Nanobody design against a Caudoviricetes kinase

The target is a kinase from unclassified Caudoviricetes, possibly a single domain of it.

Target sequence: MNMFTTKDTTFAMMVGLPGSGKSTYAMAVLEQNPEMVYISTDALVQERADALGLTYDDVWPDYIAEATKLCNEAFAAARKAGAPILWDQTNLGVKKRRGLLSQVPKSYTTVALYFEVDEELRQQRIANRPGKTIPEHIDRSMVASYVRPSHEEGFDMLVDVVGVMNYLVPA

Starting nanobody, numbered sequentially along the chain: QVQLQESGGGLVQPGGSLRLSCAASGDILSIFRDGWYRQSPGKQRELVATINTRGSTNHVYSVKGRFTISRENAKNAWYLQMNSLKPEDTGVYYCHARRIVPPASWGQGTQVTVSS

Every structure and binding outcome here is a computational prediction, not a measurement.

Round 1. H96K is likely a large setback. In the starting design, His96 of CDR3 rests against the target's loop residue Pro34 and hydrogen-bonds to its backbone. With lysine there, no reliable pose emerges. A compact ring may supply both packing and a well-placed polar group in a way that a long, flexible amine cannot. The starting design remains the incumbent.

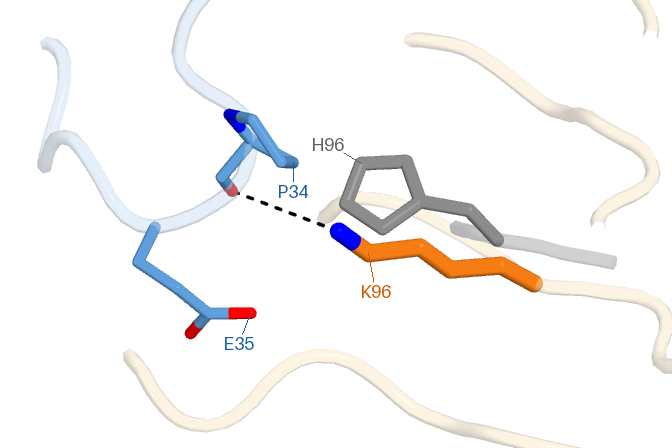
H96K beside target Pro34 and Glu35, with the old side chain gray, the new one orange and target residues blue. These views use one predicted model apiece and draw its polar contacts as dashes; a bond that most other predictions lack is treated as absent in the text.

Round 2. Following P103F, the complex is predicted to be more stable. Pro103 in CDR3 has no consistent contact with the target. Phenylalanine reaches a nonpolar patch formed by the target's strand residue Val37 and its helical Ala77, Ala78 and Ala81. Covering these small side chains with a hydrophobic ring plausibly outweighs the loss of a hydrogen bond from binder Thr53 to target Glu47. This variant becomes the incumbent.

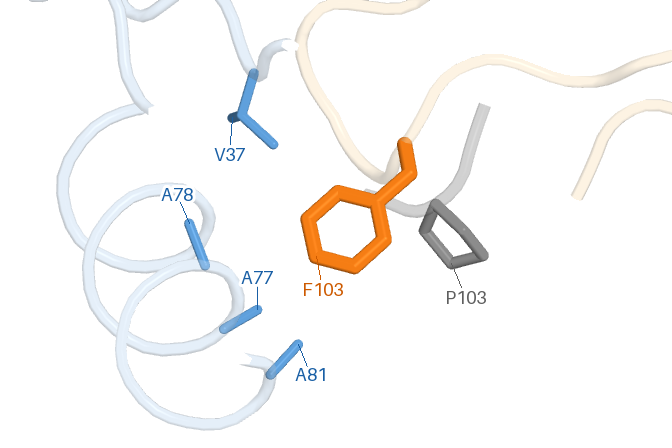
P103F with target Val37, Ala77, Ala78 and Ala81.

Round 3. The model says I31A/R33P/T50K greatly weakens the interface, leaving the nanobody without a credible placement. In the incumbent, Ile31 of CDR1 only grazes the target, but Arg33 packs against target Met27 and forms a salt bridge with target Glu31, which Thr50 of CDR2 also hydrogen-bonds. Proline cannot keep that bridge, and lysine, despite its complementary charge, may be too long for threonine's place. The swaps cannot be judged separately, and none is kept.

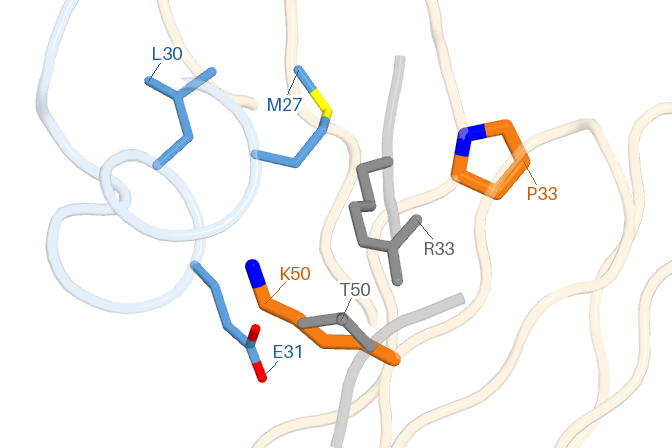
T50K and R33P with target Met27, Leu30 and Glu31.

Round 4. L29H/T50R/I100V is likely a major step back, again with no dependable pose. Binder Leu29 has little contact to lose. Arginine replaces the short Thr50 that sits against target Glu31, and valine shortens Ile100, which lies on the target's helical Ala43 and Leu44. Crowding at the first site or thinner packing at the second could be responsible. The incumbent stands.

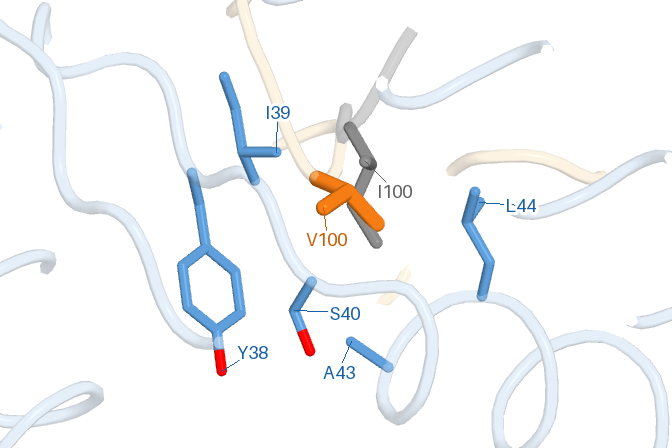
I100V, with the variant laid onto the earlier pose, near target Tyr38, Ala43 and Leu44.

Round 5. Following T50Y/H96V/R98Y, the complex is expected to be far less stable, and no pose can be trusted. Besides disturbing the hydrogen bonds of binder Thr50 and His96, this set removes Arg98 from CDR3. That arginine bonds to the target backbone at Leu30, Asn33, Pro34 and Met36, where a helix gives way to a loop. Its guanidinium group suits such a cluster of backbone acceptors, though the loss cannot be assigned to any one swap. All are dropped.

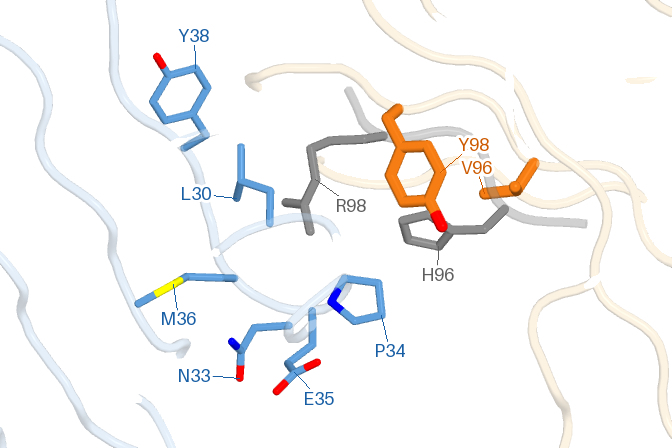
R98Y and H96V with target Leu30, Asn33, Pro34 and Met36.

Round 6. The model says L29P/F32M/V101A strengthens the interface. In CDR1, Pro29 stays as peripheral as the leucine was. Met32 keeps the phenylalanine's contacts with target Met27 and Tyr38, gives up Ala43 and Glu47, and adds Leu30. Binder Ile31 now settles against target Tyr38, Ala43 and Leu44, while the smaller Ala101 in CDR3 lets go of target Leu70. A flexible methionine may let CDR1 pack better, but no swap is isolated. All three pass into the new incumbent.

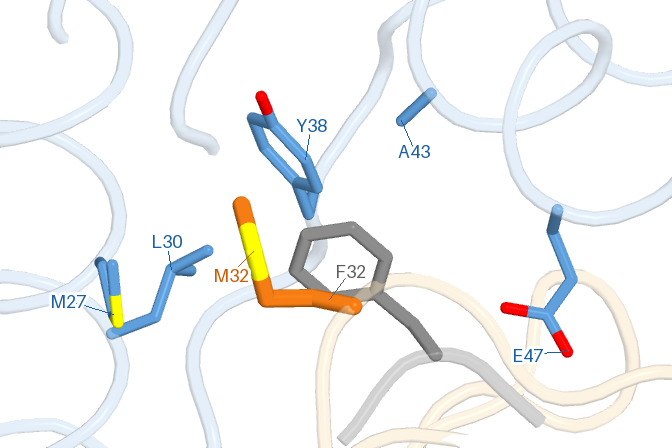
F32M with target Met27, Leu30, Tyr38, Ala43 and Glu47.

Round 7. T53S is likely a setback. Thr53 in CDR2 hydrogen-bonds to target Glu47 in the incumbent, and serine does the same. Elsewhere, binder Ile31 loses target Tyr38, while binder Arg98 regains a backbone bond to target Pro34. Threonine's methyl group may help steady the loop, but the contacts offer no clear explanation. Thr53 stays.

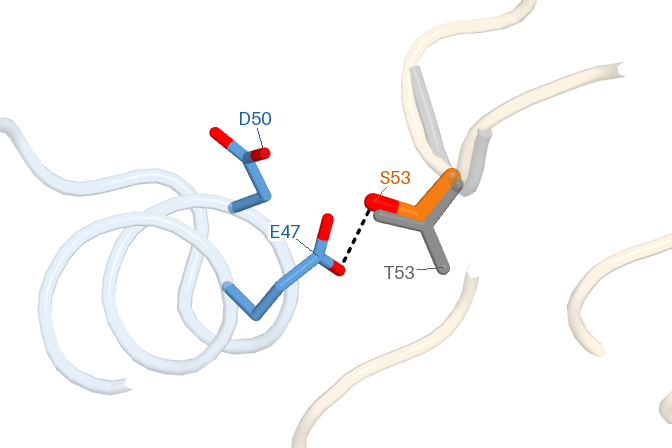
T53S with target Glu47 and Asp50.

Round 8. Following I31Y/R98N/A104M, the predicted complex is much less stable and has no well-defined pose. Tyrosine puts a bulky ring where Ile31 fits among target Tyr38, Ala43 and Leu44. Asparagine is probably too short to reproduce Arg98's bonds to the target backbone. Ala104 in CDR3 only brushes target Pro34 and Glu35, so methionine's effect is hard to guess. The set is discarded.

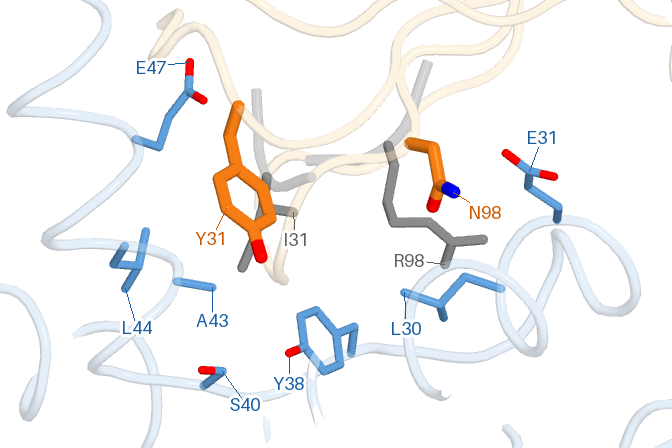
R98N and I31Y with target Leu30, Tyr38, Ala43 and Leu44.

Round 9. The model says S30T/R98E/F103W severely weakens the interface, with no convincing pose. Binder Ser30 is only lightly engaged at this stage. Glutamate at 98 puts a negative charge toward backbone oxygens that accept hydrogen bonds from arginine, and tryptophan may be too large for Phe103's place by target Val37 and Ala77. Either could account for the result. The incumbent is unchanged.

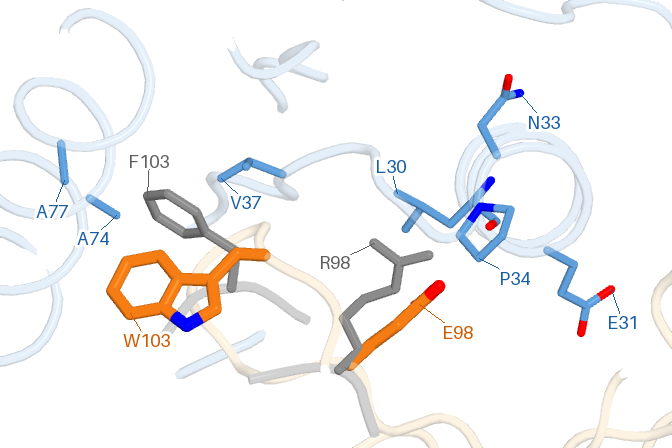
F103W and R98E, with the variant laid onto the earlier pose, near target Leu30, Pro34, Val37 and Ala77.

Round 10. I31N/R33I/H96I is likely a large setback, and the nanobody shifts on the target. Asn31 abandons the isoleucine's nonpolar contacts and just reaches target Asp50. Ile33 lies on target Leu30 and Glu31 instead of Met27. Ile96 still touches target Pro34 but cannot make histidine's hydrogen bond. Binder Met32 also loses target Met27, Leu30 and Tyr38. New CDR2 hydrogen bonds to target Glu31 apparently do not make up for this, and the swaps are dropped.

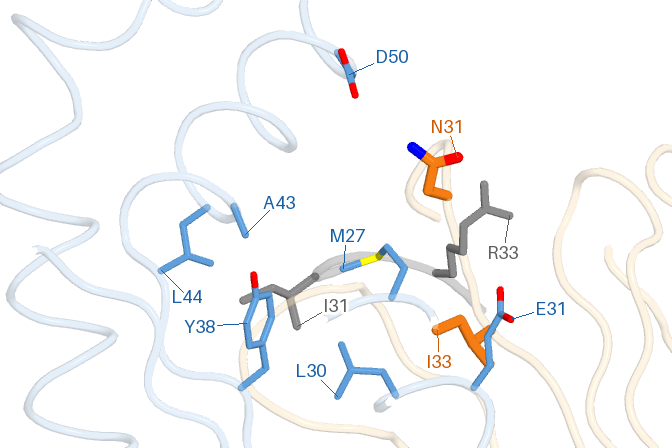
R33I and I31N with target Met27, Leu30, Glu31, Tyr38 and Asp50.

Round 11. Following R98Y, the complex is computed to be far less stable. Tyrosine packs against target Leu30 and Tyr38 and hydrogen-bonds to the backbone of Met36 and Tyr38, but loses arginine's bonds to Leu30 and Asn33. Binder Ile31 also comes away from target Tyr38, Ala43 and Leu44. This lone swap suggests that arginine's particular hold on the helix end matters, and that other hydrogen bonds are no substitute. Arg98 stays.

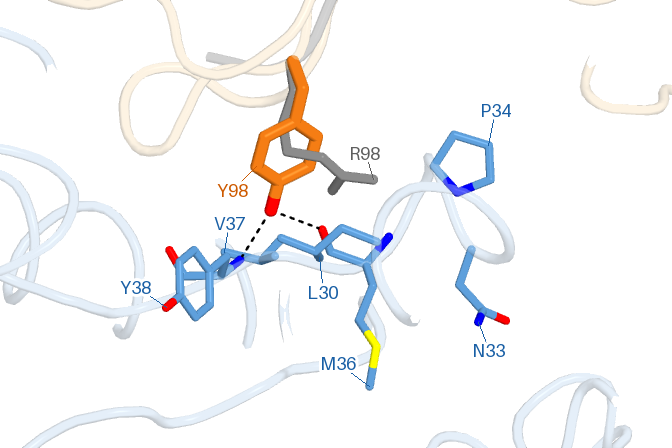
R98Y with target Leu30, Asn33, Pro34, Met36 and Tyr38.

Round 12. The model says P102E greatly strengthens the interface. Pro102 in CDR3 has no lasting target contact in the incumbent, and glutamate merely skims target Val37, so direct contact does not explain the gain. In CDR1, Ser30 and the backbone of Ile31 now hydrogen-bond to target Glu47, and Ile31 trades target Tyr38 and Leu44 for Gln46. In this design, binder Ala101 also pairs backbone to backbone with the target strand at Tyr38. Removing proline may free CDR3 to lie more favorably. The variant becomes the incumbent.

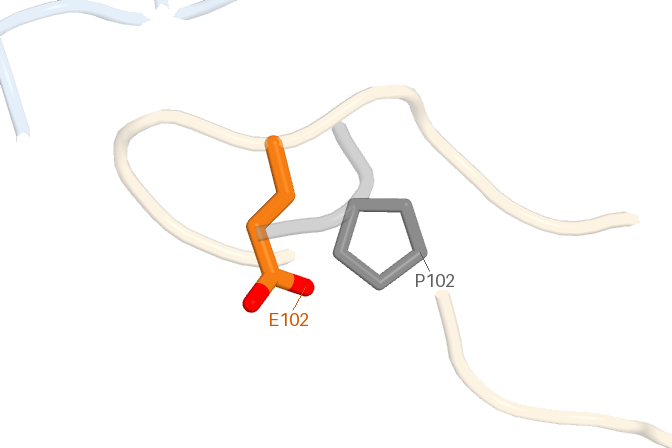
P102E, with the old binder laid onto the new pose and no target residue near enough to draw.

Round 13. F103P is likely a step back. Restoring the original proline leaves only a faint touch on target Val37, where phenylalanine covers Val37, Ala77, Ala78, Ala81 and Ala83. Binder Ser30 also loses its bond to target Glu47, and binder Ile31 leaves target Ala43 and Gln46. This agrees with round 2 and supports the value of covering the nonpolar patch. Phe103 is retained.

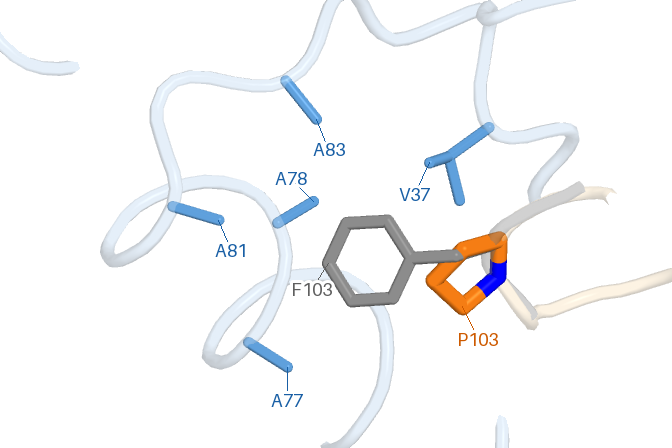
F103P with target Val37, Ala77, Ala78, Ala81 and Ala83.

Round 14. Following P29R/I100R/E102D, the modelled complex is much less stable. Arg29 and Asp102 make only glancing contacts. Arg100 keeps isoleucine's packing on target Ala43, Leu44 and Glu47 and adds a backbone hydrogen bond to Ala43, but loses Tyr38. The same CDR1 contacts slip as in round 13. A charged side chain may be costly on this partly nonpolar surface, although the other swaps could contribute. None is carried forward.

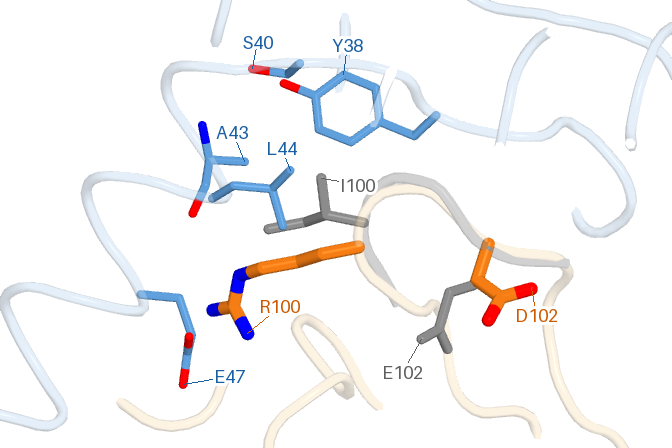
I100R and E102D with target Tyr38, Ala43, Leu44 and Glu47.

Round 15. The model says R33Y leaves the interface about as strong as before. Arginine's salt bridge to target Glu31 is replaced by tyrosine packing on Met27 and Glu31 and hydrogen-bonding to the backbone of Leu30 and Glu31, apparently an even trade. Binder Ser30 and Ile31 lose the same contacts as in round 13, so that loss alone need not be damaging. With no clear gain, the incumbent keeps Arg33.

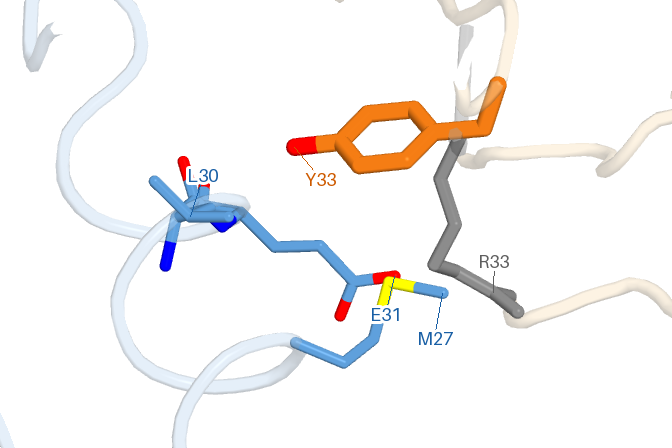
R33Y with target Met27, Leu30 and Glu31.

Round 16. N58Y/H96Q/E102L is likely a major setback. Asn58 in CDR2 packs against and hydrogen-bonds to target Glu31, which tyrosine scarcely reaches. Gln96 preserves histidine's bond to the backbone of target Pro34 but not its packing. Leu102, like glutamate, only grazes target Val37. The thinner contacts at binder positions 58 and 96 are plausible causes, though neither is tested alone. The incumbent holds.

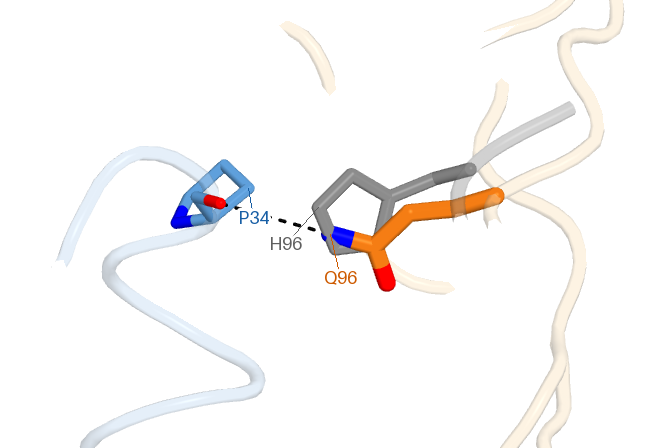
H96Q with target Pro34.

Round 17. Following F103Y, the complex is predicted to be far less stable. Tyrosine keeps target Val37 and Ala83 but no longer packs on Ala77, Ala78 or Ala81, and the CDR1 contacts slip again. The added hydroxyl finds no hydrogen-bond partner on the target and probably displaces the ring from the alanine-rich helix face. Phe103 stays.

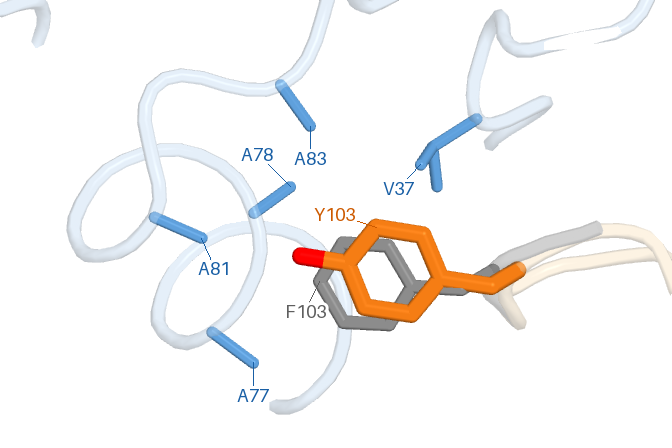
F103Y with target Val37, Ala77, Ala78, Ala81 and Ala83.

Round 18. The model says A104F weakens the interface considerably. Alanine lightly touches target Pro34, whereas phenylalanine presses against target Glu35, an unpromising partner for a hydrophobic ring. Binder Ser30 and Ile31 lose contacts once more. The bulk may disturb how CDR3 sits, but the contacts do not fully explain so large a drop. Ala104 is kept.

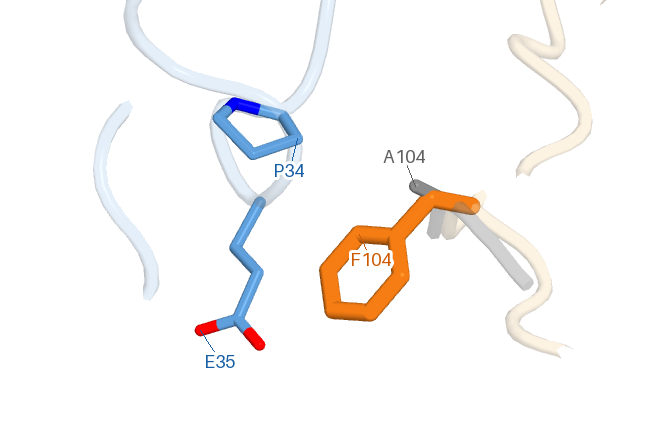
A104F with target Pro34 and Glu35.

The best design is the incumbent from round 12, which carries L29P/F32M/V101A/P102E/P103F. It is predicted to bind far better than the starting nanobody, with a confidently modelled interface.

Final sequence: QVQLQESGGGLVQPGGSLRLSCAASGDIPSIMRDGWYRQSPGKQRELVATINTRGSTNHVYSVKGRFTISRENAKNAWYLQMNSLKPEDTGVYYCHARRIAEFASWGQGTQVTVSS

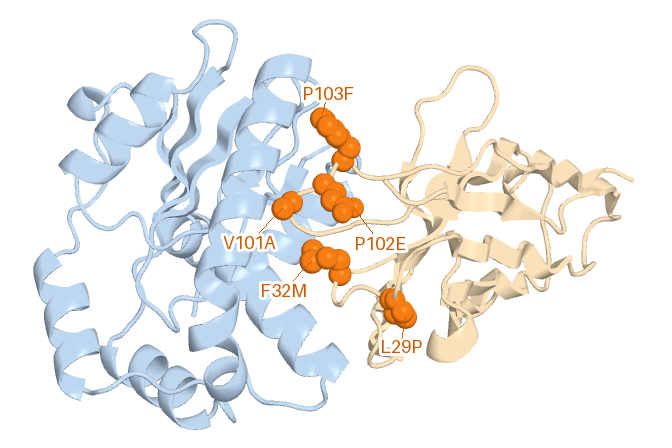
The whole final complex, with the target pale blue, the binder pale orange and side chains that differ from the start as orange spheres.

The predictions favor a binder that grips the target's helix end and loop from Leu30 to Met36. This calls for arginine at binder position 98 to bond to the backbone, and histidine at 96 to both pack and hydrogen-bond at target Pro34. The binder's framework residues Tyr37 and Trp106 flank the same loop. Target Glu31 is met by the short polar binder residues Thr50 and Asn58, with either arginine or tyrosine at 33.

On the nonpolar surfaces, the predictions favor phenylalanine at binder position 103, over target Val37 and the neighboring alanines. The best design also places binder Met32 against target Met27 and Tyr38, and binder Ile31 and Ile100 along the helix bearing target Ala43 and Glu47, though these choices are not tested singly. Binder Ser30 and Arg54 add polar contacts to that helix at Glu47 and Asp50. Glutamate is strongly preferred to proline at binder position 102, apparently for an indirect reason, and threonine to serine at 53.

The swaps the predictions most clearly discourage in the binder are lysine at 96, tyrosine at 98, tyrosine or proline at 103, and phenylalanine at 104. Large residues at 50 and arginine at 100 are also suspect, but appear only alongside other swaps.